# Designing a nanobody against an Enterobacter kobei cytochrome

The target is a cytochrome from Enterobacter kobei, or possibly one domain of it: MNFEEMISALTPHREEVSIKGFKFYARPMTVQEFGEFFYAGKSEKDRNDLMILNCIQNEAGEKVFTDIEQISKLYTTVRSQLAHAVTKASILSDESPDETEKN

The starting nanobody, numbered sequentially rather than by an antibody scheme: QVQLVESGGGLVQAGGSLRLSCAASGFTFSNSVMWWYRQAPGKEREWVAAIIIRRGAIWYADSVKGRFTISRDNAKNTVYLQMNSLKPEDTAVYYCNVIYYEGDSGLQEYWGQGTQVTVSA

Predicted structure:
Amino acid sequence: MNFEEMISALTPHREEVSIKGFKFYARPMTVQEFGEFFYAGKSEKDRNDLMILNCIQNEAGEKVFTDIEQISKLYTTVRSQLAHAVTKASILSDESPDETEKN
Amino acid sequence: QVQLVESGGGLVQAGGSLRLSCAASGFTFSNSVMWWYRQAPGKEREWVAAIIIRRGAIWYADSVKGRFTISRDNAKNTVYLQMNSLKPEDTAVYYCNVIYYEGDSGLQEYWGQGTQVTVSA
């Protein structure tokens, strides 16, 4: 068994997205984050901003954005692409369900 | 066009059970997250349970964990909420909500019309 196969099997897949030559990586939301970000009363914009803030990473797995103000400066189309990548990682992946179903 | 139709609400005594259904159409069911929310009179709407349809990943609010069960039937494009051990505090209008992927438009949200659940002491 090689290390990369083991890590891929034991960690969530990230969605890669390229915007104007810059690469971003979207990790899936955790169960807790889904609940917190989609709680009743939050706007679509607020949910998208929270997804981007918490889930968009560089290749090394570090968060790209550190506060909402940084995200507010992005073009609307860029914010949509980033939020879509988080959504795709979280709800469109064919990966097996994680431990959330057992709880 | 997107539709969410809730059914299964009604009047039940405390300790009883109800099963809610949410029949969905007008979007790709497997590319969605389906939610149950509820709203009691004079209170803010709160989430209750959610399921990622493709993966079957499920979440519950702490107030319903162990009593409510969300499930899906992919063949019928339908999500269910089995509500057991009902309490008067569960009295609310229950709403089905979907977050779904729409190709050119991206992430979209739609709310059902709601179904009343009343739990008597």

Every structure and outcome here is computed, not measured, and comes from comparing predicted interfaces.

## S to W at position 32, G to K at 56, A to K at 57

This mutant and the starting sequence are predicted to bind about equally: true or false?

Prediction: False; the mutant binds worse. It adds a large aromatic ring to CDR1 and two positive charges to CDR2. Neither design docks convincingly, so contacts cannot explain the drop. The starting sequence remains the parent.

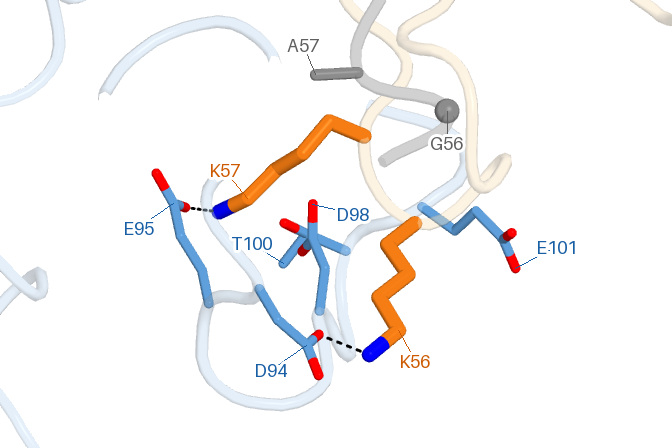
Binder substitutions G to K at 56 and A to K at 57 near target D94, E95 and D98, with old side chains gray, new ones orange and target residues blue. Dashes in these pictures mark polar contacts in a single prediction; only those that persist from model to model count as bonds in the text.

## Y to Q at position 101

Does this substitution hurt or help predicted binding?

Prediction: It hurts. A CDR3 aromatic ring gives way to a flexible amide and is not carried forward. The ring may offer useful packing surface, but there is no reliable pose to check.

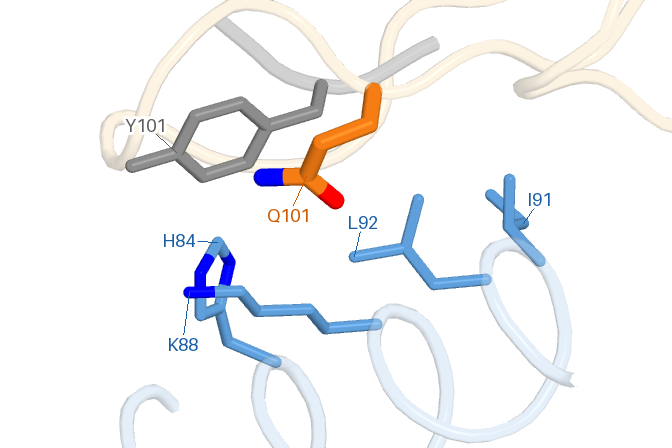
Y to Q at binder position 101, with target H84, K88, I91 and L92.

## G to E at position 56, I to T at 99, L to F at 107

Is this mutant expected to bind more strongly than the parent sequence, or more weakly?

Prediction: Neither; it binds about equally. An acid in CDR2, plus a hydroxyl and a ring in CDR3, leaves the pose unresolved. The parent sequence stays.

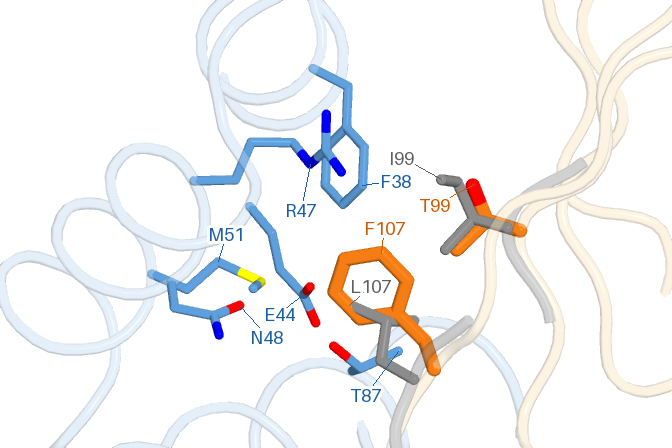
I to T at binder position 99 and L to F at 107, with target F38, M51 and T87.

## V to L at position 33, A to D at 57, I to P at 58

Do these substitutions compromise predicted recognition of the target?

Prediction: No, recognition improves, and this mutant becomes the parent sequence. A credible pose emerges, with L33 in CDR1 resting against the target's helical F34 and I91. In CDR2, P58 grazes target V31, while D57 sits near the like charge of target E99. Leucine's longer reach plausibly suits the hydrophobic patch, though the three substitutions share the credit.

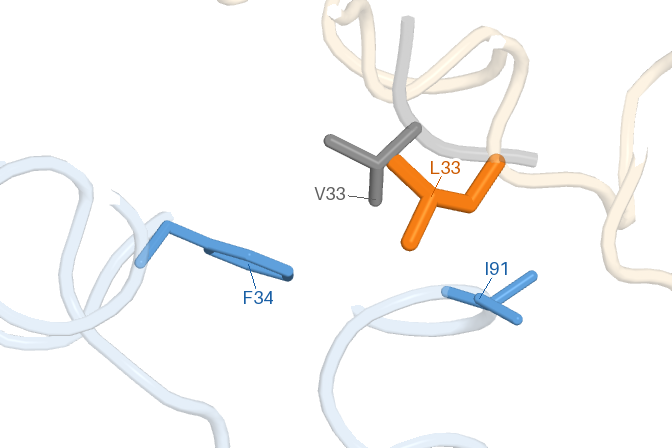
V to L at binder position 33, with target F34 and I91.

## R to M at position 55, D to S at 57, G to I at 106

If these substitutions were made, would modelled binding suffer?

Prediction: Yes, severely, and the mutant is dropped. The pose becomes unreliable. In the parent sequence, CDR2's R55 lies along target D94, E95 and S96, an acidic loop that should suit arginine better than methionine. Isoleucine also adds bulk where G106 brushes target H84. Removing the acid at 57 does not rescue the combination.

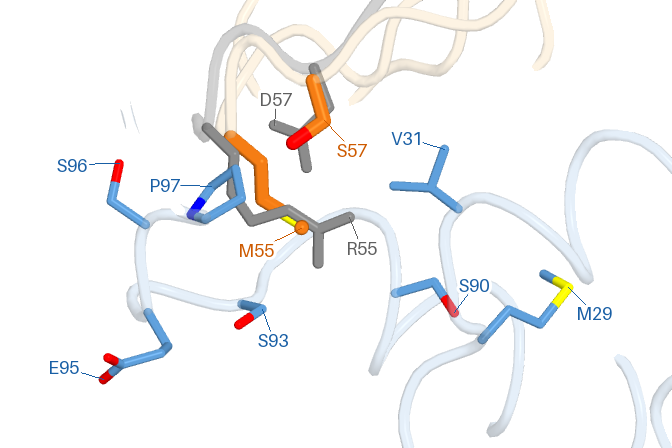
R to M at binder position 55 and D to S at 57, with target V31, E95 and S96.

## R to K at position 55, D to T at 57, Y to R at 101

This mutant and the parent sequence are predicted to bind about equally: true or false?

Prediction: False; it binds far worse and is discarded. Again no dependable pose remains. Lysine preserves the charge at 55 but offers fewer hydrogen-bonding options. Binder Y101 packs against and hydrogen-bonds to target K88, which an arginine might repel. Any of the three could be responsible.

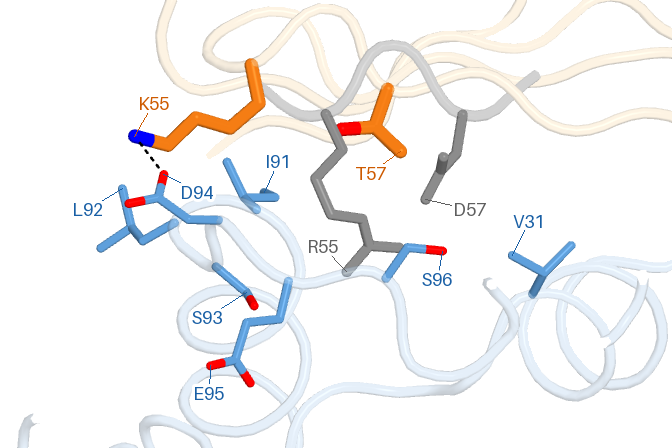
R to K at binder position 55 and D to T at 57, with target V31, D94, E95 and S96.

## W to D at position 35

Does this substitution hurt or help predicted binding?

Prediction: It helps greatly, giving a new parent sequence. The tryptophan at the end of CDR1 leans on target F38, whereas aspartate hydrogen-bonds to target Y39. The pose shifts, and binder A50 and W59 also settle against Y39. The bulky ring probably obstructs this arrangement, while a short carboxylate leaves room for the tyrosine and can accept a hydrogen bond from it.

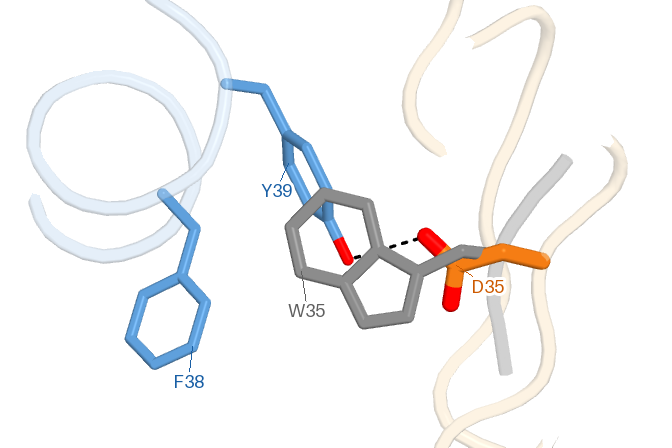
W to D at binder position 35, with target F38 and Y39.

## N to D at position 31, R to L at 54, L to Q at 107

Is this mutant expected to bind more strongly than the parent sequence, or more weakly?

Prediction: Neither; they are comparable, and the parent sequence stays. In CDR2, leucine gives up R54's salt bridge to target D94 and hydrogen bond to the L92 backbone, yet still packs against L92. Binder D31 also keeps touching L92. Q107 retains target H84 but loses T87, which binder Y101 picks up. The salt bridge appears dispensable here.

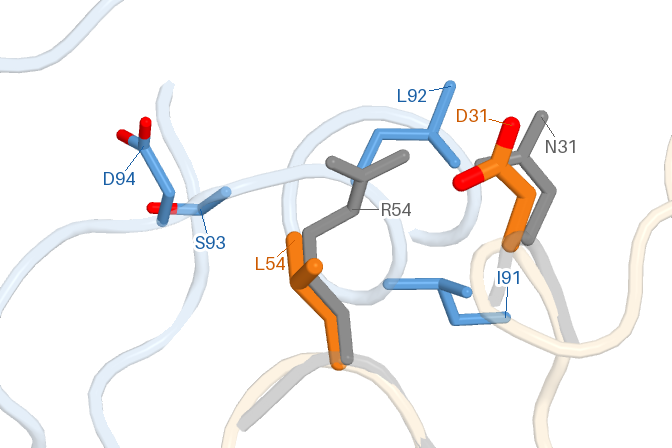
N to D at binder position 31 and R to L at 54, with target L92, S93 and D94.

## R to G at position 54

Does this substitution compromise predicted recognition of the target?

Prediction: Yes, badly, so R54 stays. Glycine makes no lasting contact with target L92, S93 or D94, and neighboring binder R55 slips off target E95. Since the leucine mutant holds up, the likely problem is lost packing against L92, perhaps compounded by a floppier loop.

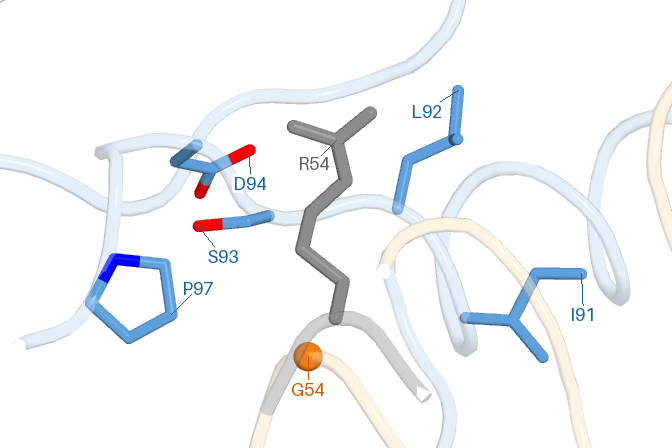
R to G at binder position 54, with target L92, S93 and D94.

## L to I at position 33, D to N at 35, Y to W at 101

If these substitutions were made, would modelled binding suffer?

Prediction: Yes, heavily, and none is kept. Binder I33 still meets target F34 and I91, and N35 still hydrogen-bonds to target Y39. However, W101 packs against target H84 and K88 without tyrosine's hydrogen bond, and binder R55 loses its bond to the target S90 backbone. Even conservative substitutions may disturb contacts in another loop.

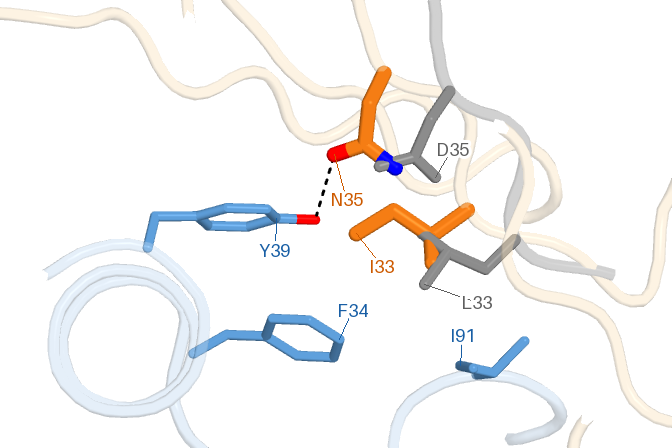
L to I at binder position 33 and D to N at 35, with target F34, Y39 and I91.

## M to F at position 34, G to N at 106, Q to E at 108

This mutant and the parent sequence are predicted to bind about equally: true or false?

Prediction: False; the mutant binds better and becomes the parent sequence. None of these CDR1 and CDR3 positions contacts the target consistently, before or after. Elsewhere, binder R55 gains a hydrogen bond to the target M29 backbone, while some packing against target D94 and H84 disappears. The benefit may come from loop shape, but the contacts do not settle it.

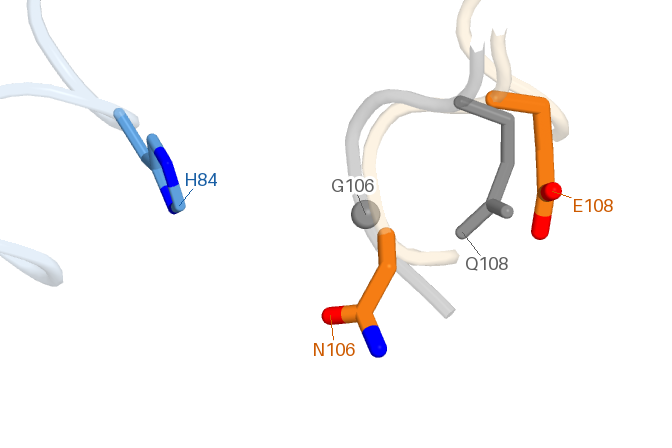
G to N at binder position 106 and Q to E at 108, with target H84.

## S to L at position 32, A to M at 50, Y to H at 101

Do these substitutions hurt or help predicted binding?

Prediction: They hurt a great deal and are dropped. L32, like serine, only skims target I91. In CDR2, M50 reaches target F34 as well as Y39, but binder W59 loses both, along with its hydrogen bond to the target V31 backbone. Methionine may be crowding it out. H101 also forfeits tyrosine's bond to the target K88 backbone.

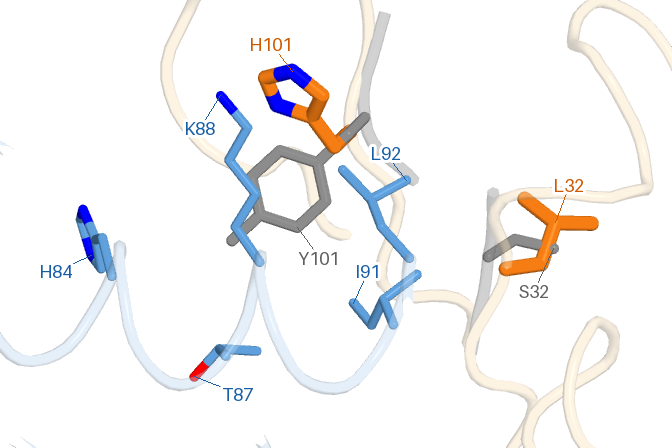
S to L at binder position 32 and Y to H at 101, with target K88, I91 and L92.

## R to K at position 54, D to S at 57, Y to L at 101

Is this mutant expected to bind more strongly than the parent sequence, or more weakly?

Prediction: Much more weakly, so the parent sequence stands. K54 lies along target L92 to D94 without arginine's polar bonds, and S57 scarcely reaches target V31, which D57 packs against. L101 trades target I91 for L92 and loses the hydrogen bond to the K88 backbone. The cost could be spread over several sites.

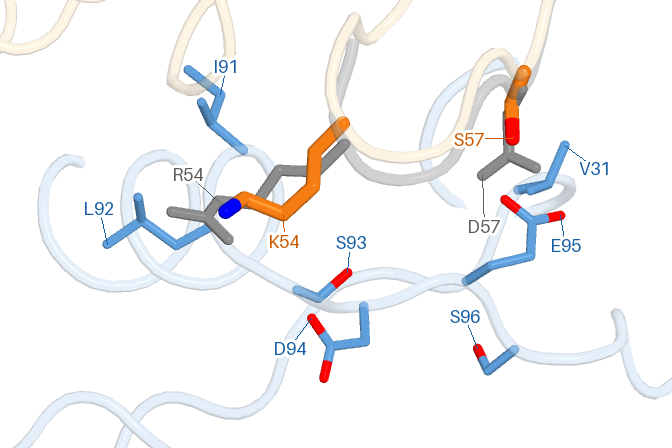
R to K at binder position 54 and D to S at 57, with target V31, L92 and D94.

## N to D at position 31, D to S at 35, R to N at 55

Do these substitutions compromise predicted recognition of the target?

Prediction: Yes, sharply, and they are discarded. Binder D31 and S35 preserve the contacts with target L92 and Y39. R55, though, hydrogen-bonds to target S96 and the backbones of M29 and S90, while the shorter asparagine merely grazes S93 to S96. That lost network is the leading suspect, although binder W59 also leaves target Y39.

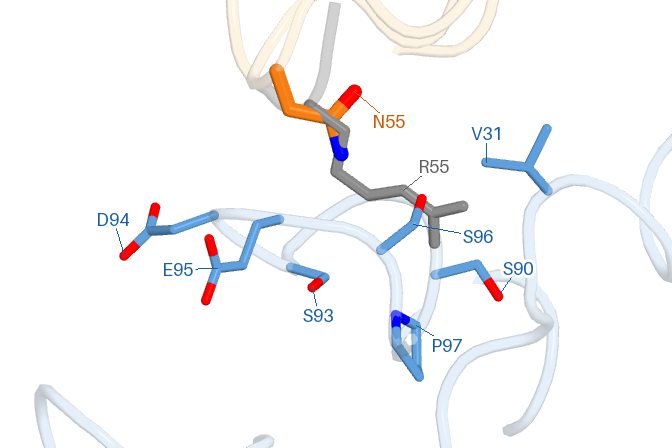
R to N at binder position 55, with target S90, E95 and S96.

## R to K at position 54

If this substitution were made, would modelled binding suffer?

Prediction: No, it would hold steady, and the parent sequence stays. Lysine loses the salt bridge to target D94 but keeps the L92 backbone hydrogen bond and packs along L92 to D94. Packing again seems to matter more than the ion pair. This also points toward positions 57 and 101 in the previous K54 mutant.

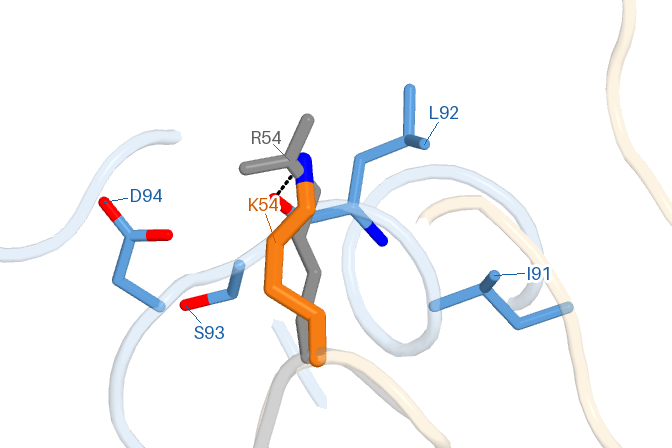
R to K at binder position 54, with target L92, S93 and D94.

## D to N at position 35, I to V at 52, R to K at 54

This mutant and the parent sequence are predicted to bind about equally: true or false?

Prediction: False; it binds far worse and is set aside. N35 keeps the hydrogen bond to target Y39, and V52 in CDR2 still touches target F34, but binder R55 loses its bond to the target M29 backbone. Because K54 is tolerated alone, suspicion falls on the missing charge at 35 or the smaller side chain at 52.

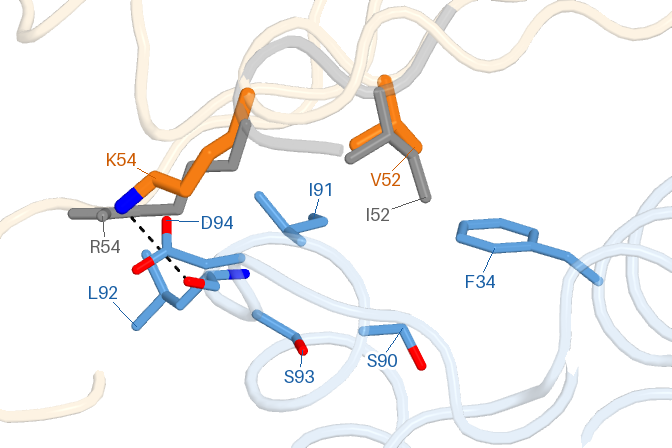
I to V at binder position 52 and R to K at 54, with target F34, L92 and D94.

## I to F at position 52, R to M at 54, D to Y at 57

Do these substitutions hurt or help predicted binding?

Prediction: They hurt substantially and are not kept. Binder F52 extends beyond target F34 to S90 and I91, Y57 stays against target V31, and M54 packs along target L92 to D94 without polar bonds. The leucine mutant tolerates losing those bonds, so the contacts leave this drop unexplained. Two new rings may overcrowd CDR2.

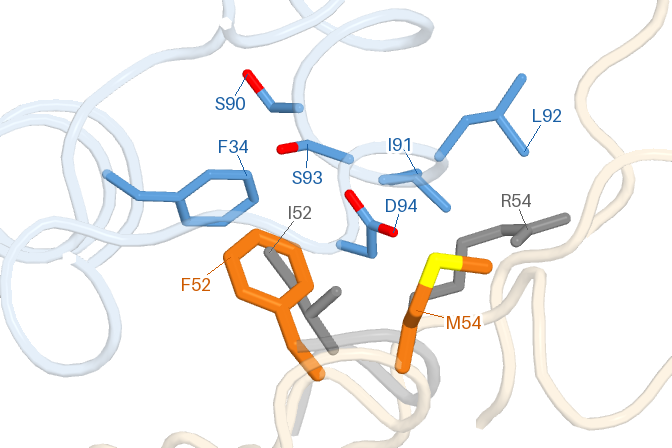
I to F at binder position 52 and R to M at 54, with target F34, I91 and L92.

## N to K at position 31, R to S at 55, W to D at 59

Is this mutant expected to bind more strongly than the parent sequence, or more weakly?

Prediction: Far more weakly, with no trustworthy pose, so it is dropped. Serine is probably too short for R55's hydrogen bonds, and aspartate cannot match W59's broad contact with target V31, F34, G35 and Y39. Lysine also replaces N31 beside target L92. Their separate costs are unknown.

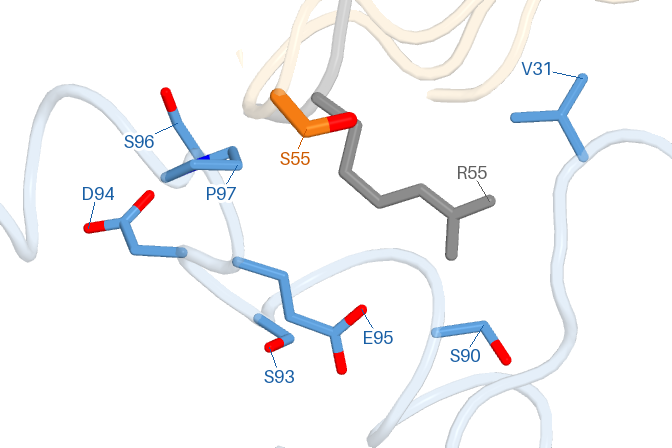
R to S at binder position 55, with target S90, E95 and S96.

## What this target wants from a binder

The best design carries L33, F34, D35, D57, P58, N106 and E108. It has a confidently modelled interface and is predicted to bind far better than the starting nanobody.

Its sequence: QVQLVESGGGLVQAGGSLRLSCAASGFTFSNSLFDWYRQAPGKEREWVAAIIIRRGDPWYADSVKGRFTISRDNAKNTVYLQMNSLKPEDTAVYYCNVIYYEGDSNLEEYWGQGTQVTVSA

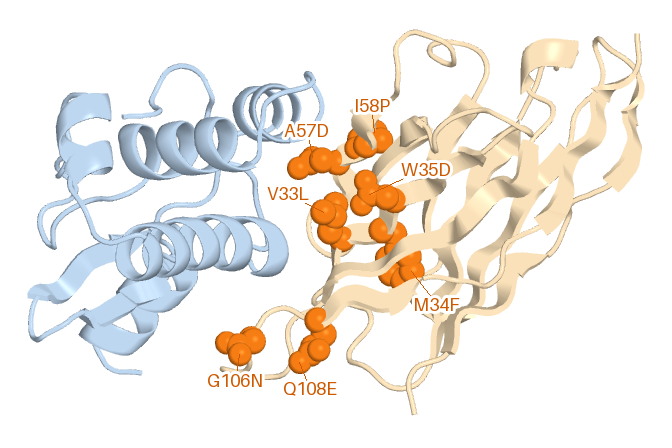
The final complex, with the target pale blue, the binder pale orange and side chains that differ from the start as orange spheres.

The predictions favor hydrophobic side chains against the target's helices: binder L33 and I52 on target F34, with L33 also meeting I91, and W59 spanning target V31 to Y39. Target Y39 is best accommodated by a short hydrogen-bond acceptor at binder position 35, with W47 and a small A50 alongside. Aspartate is preferred there, as every mutant with asparagine or serine fares much worse, though always alongside other substitutions.

Binder position 54 appears to need packing against target L92, with its charge optional. Position 55 favors arginine, reaching target M29, S90 and S96, while binder Y101 and D104 hold target K88 through a backbone hydrogen bond and a salt bridge. The evidence for R55 and Y101 in this pose comes only from combined substitutions.

The clearest things to avoid are tryptophan at 35 and glycine at 54. More tentatively, the predictions discourage extra bulk at 50 and 52, and replacing R55, D57, W59 or Y101.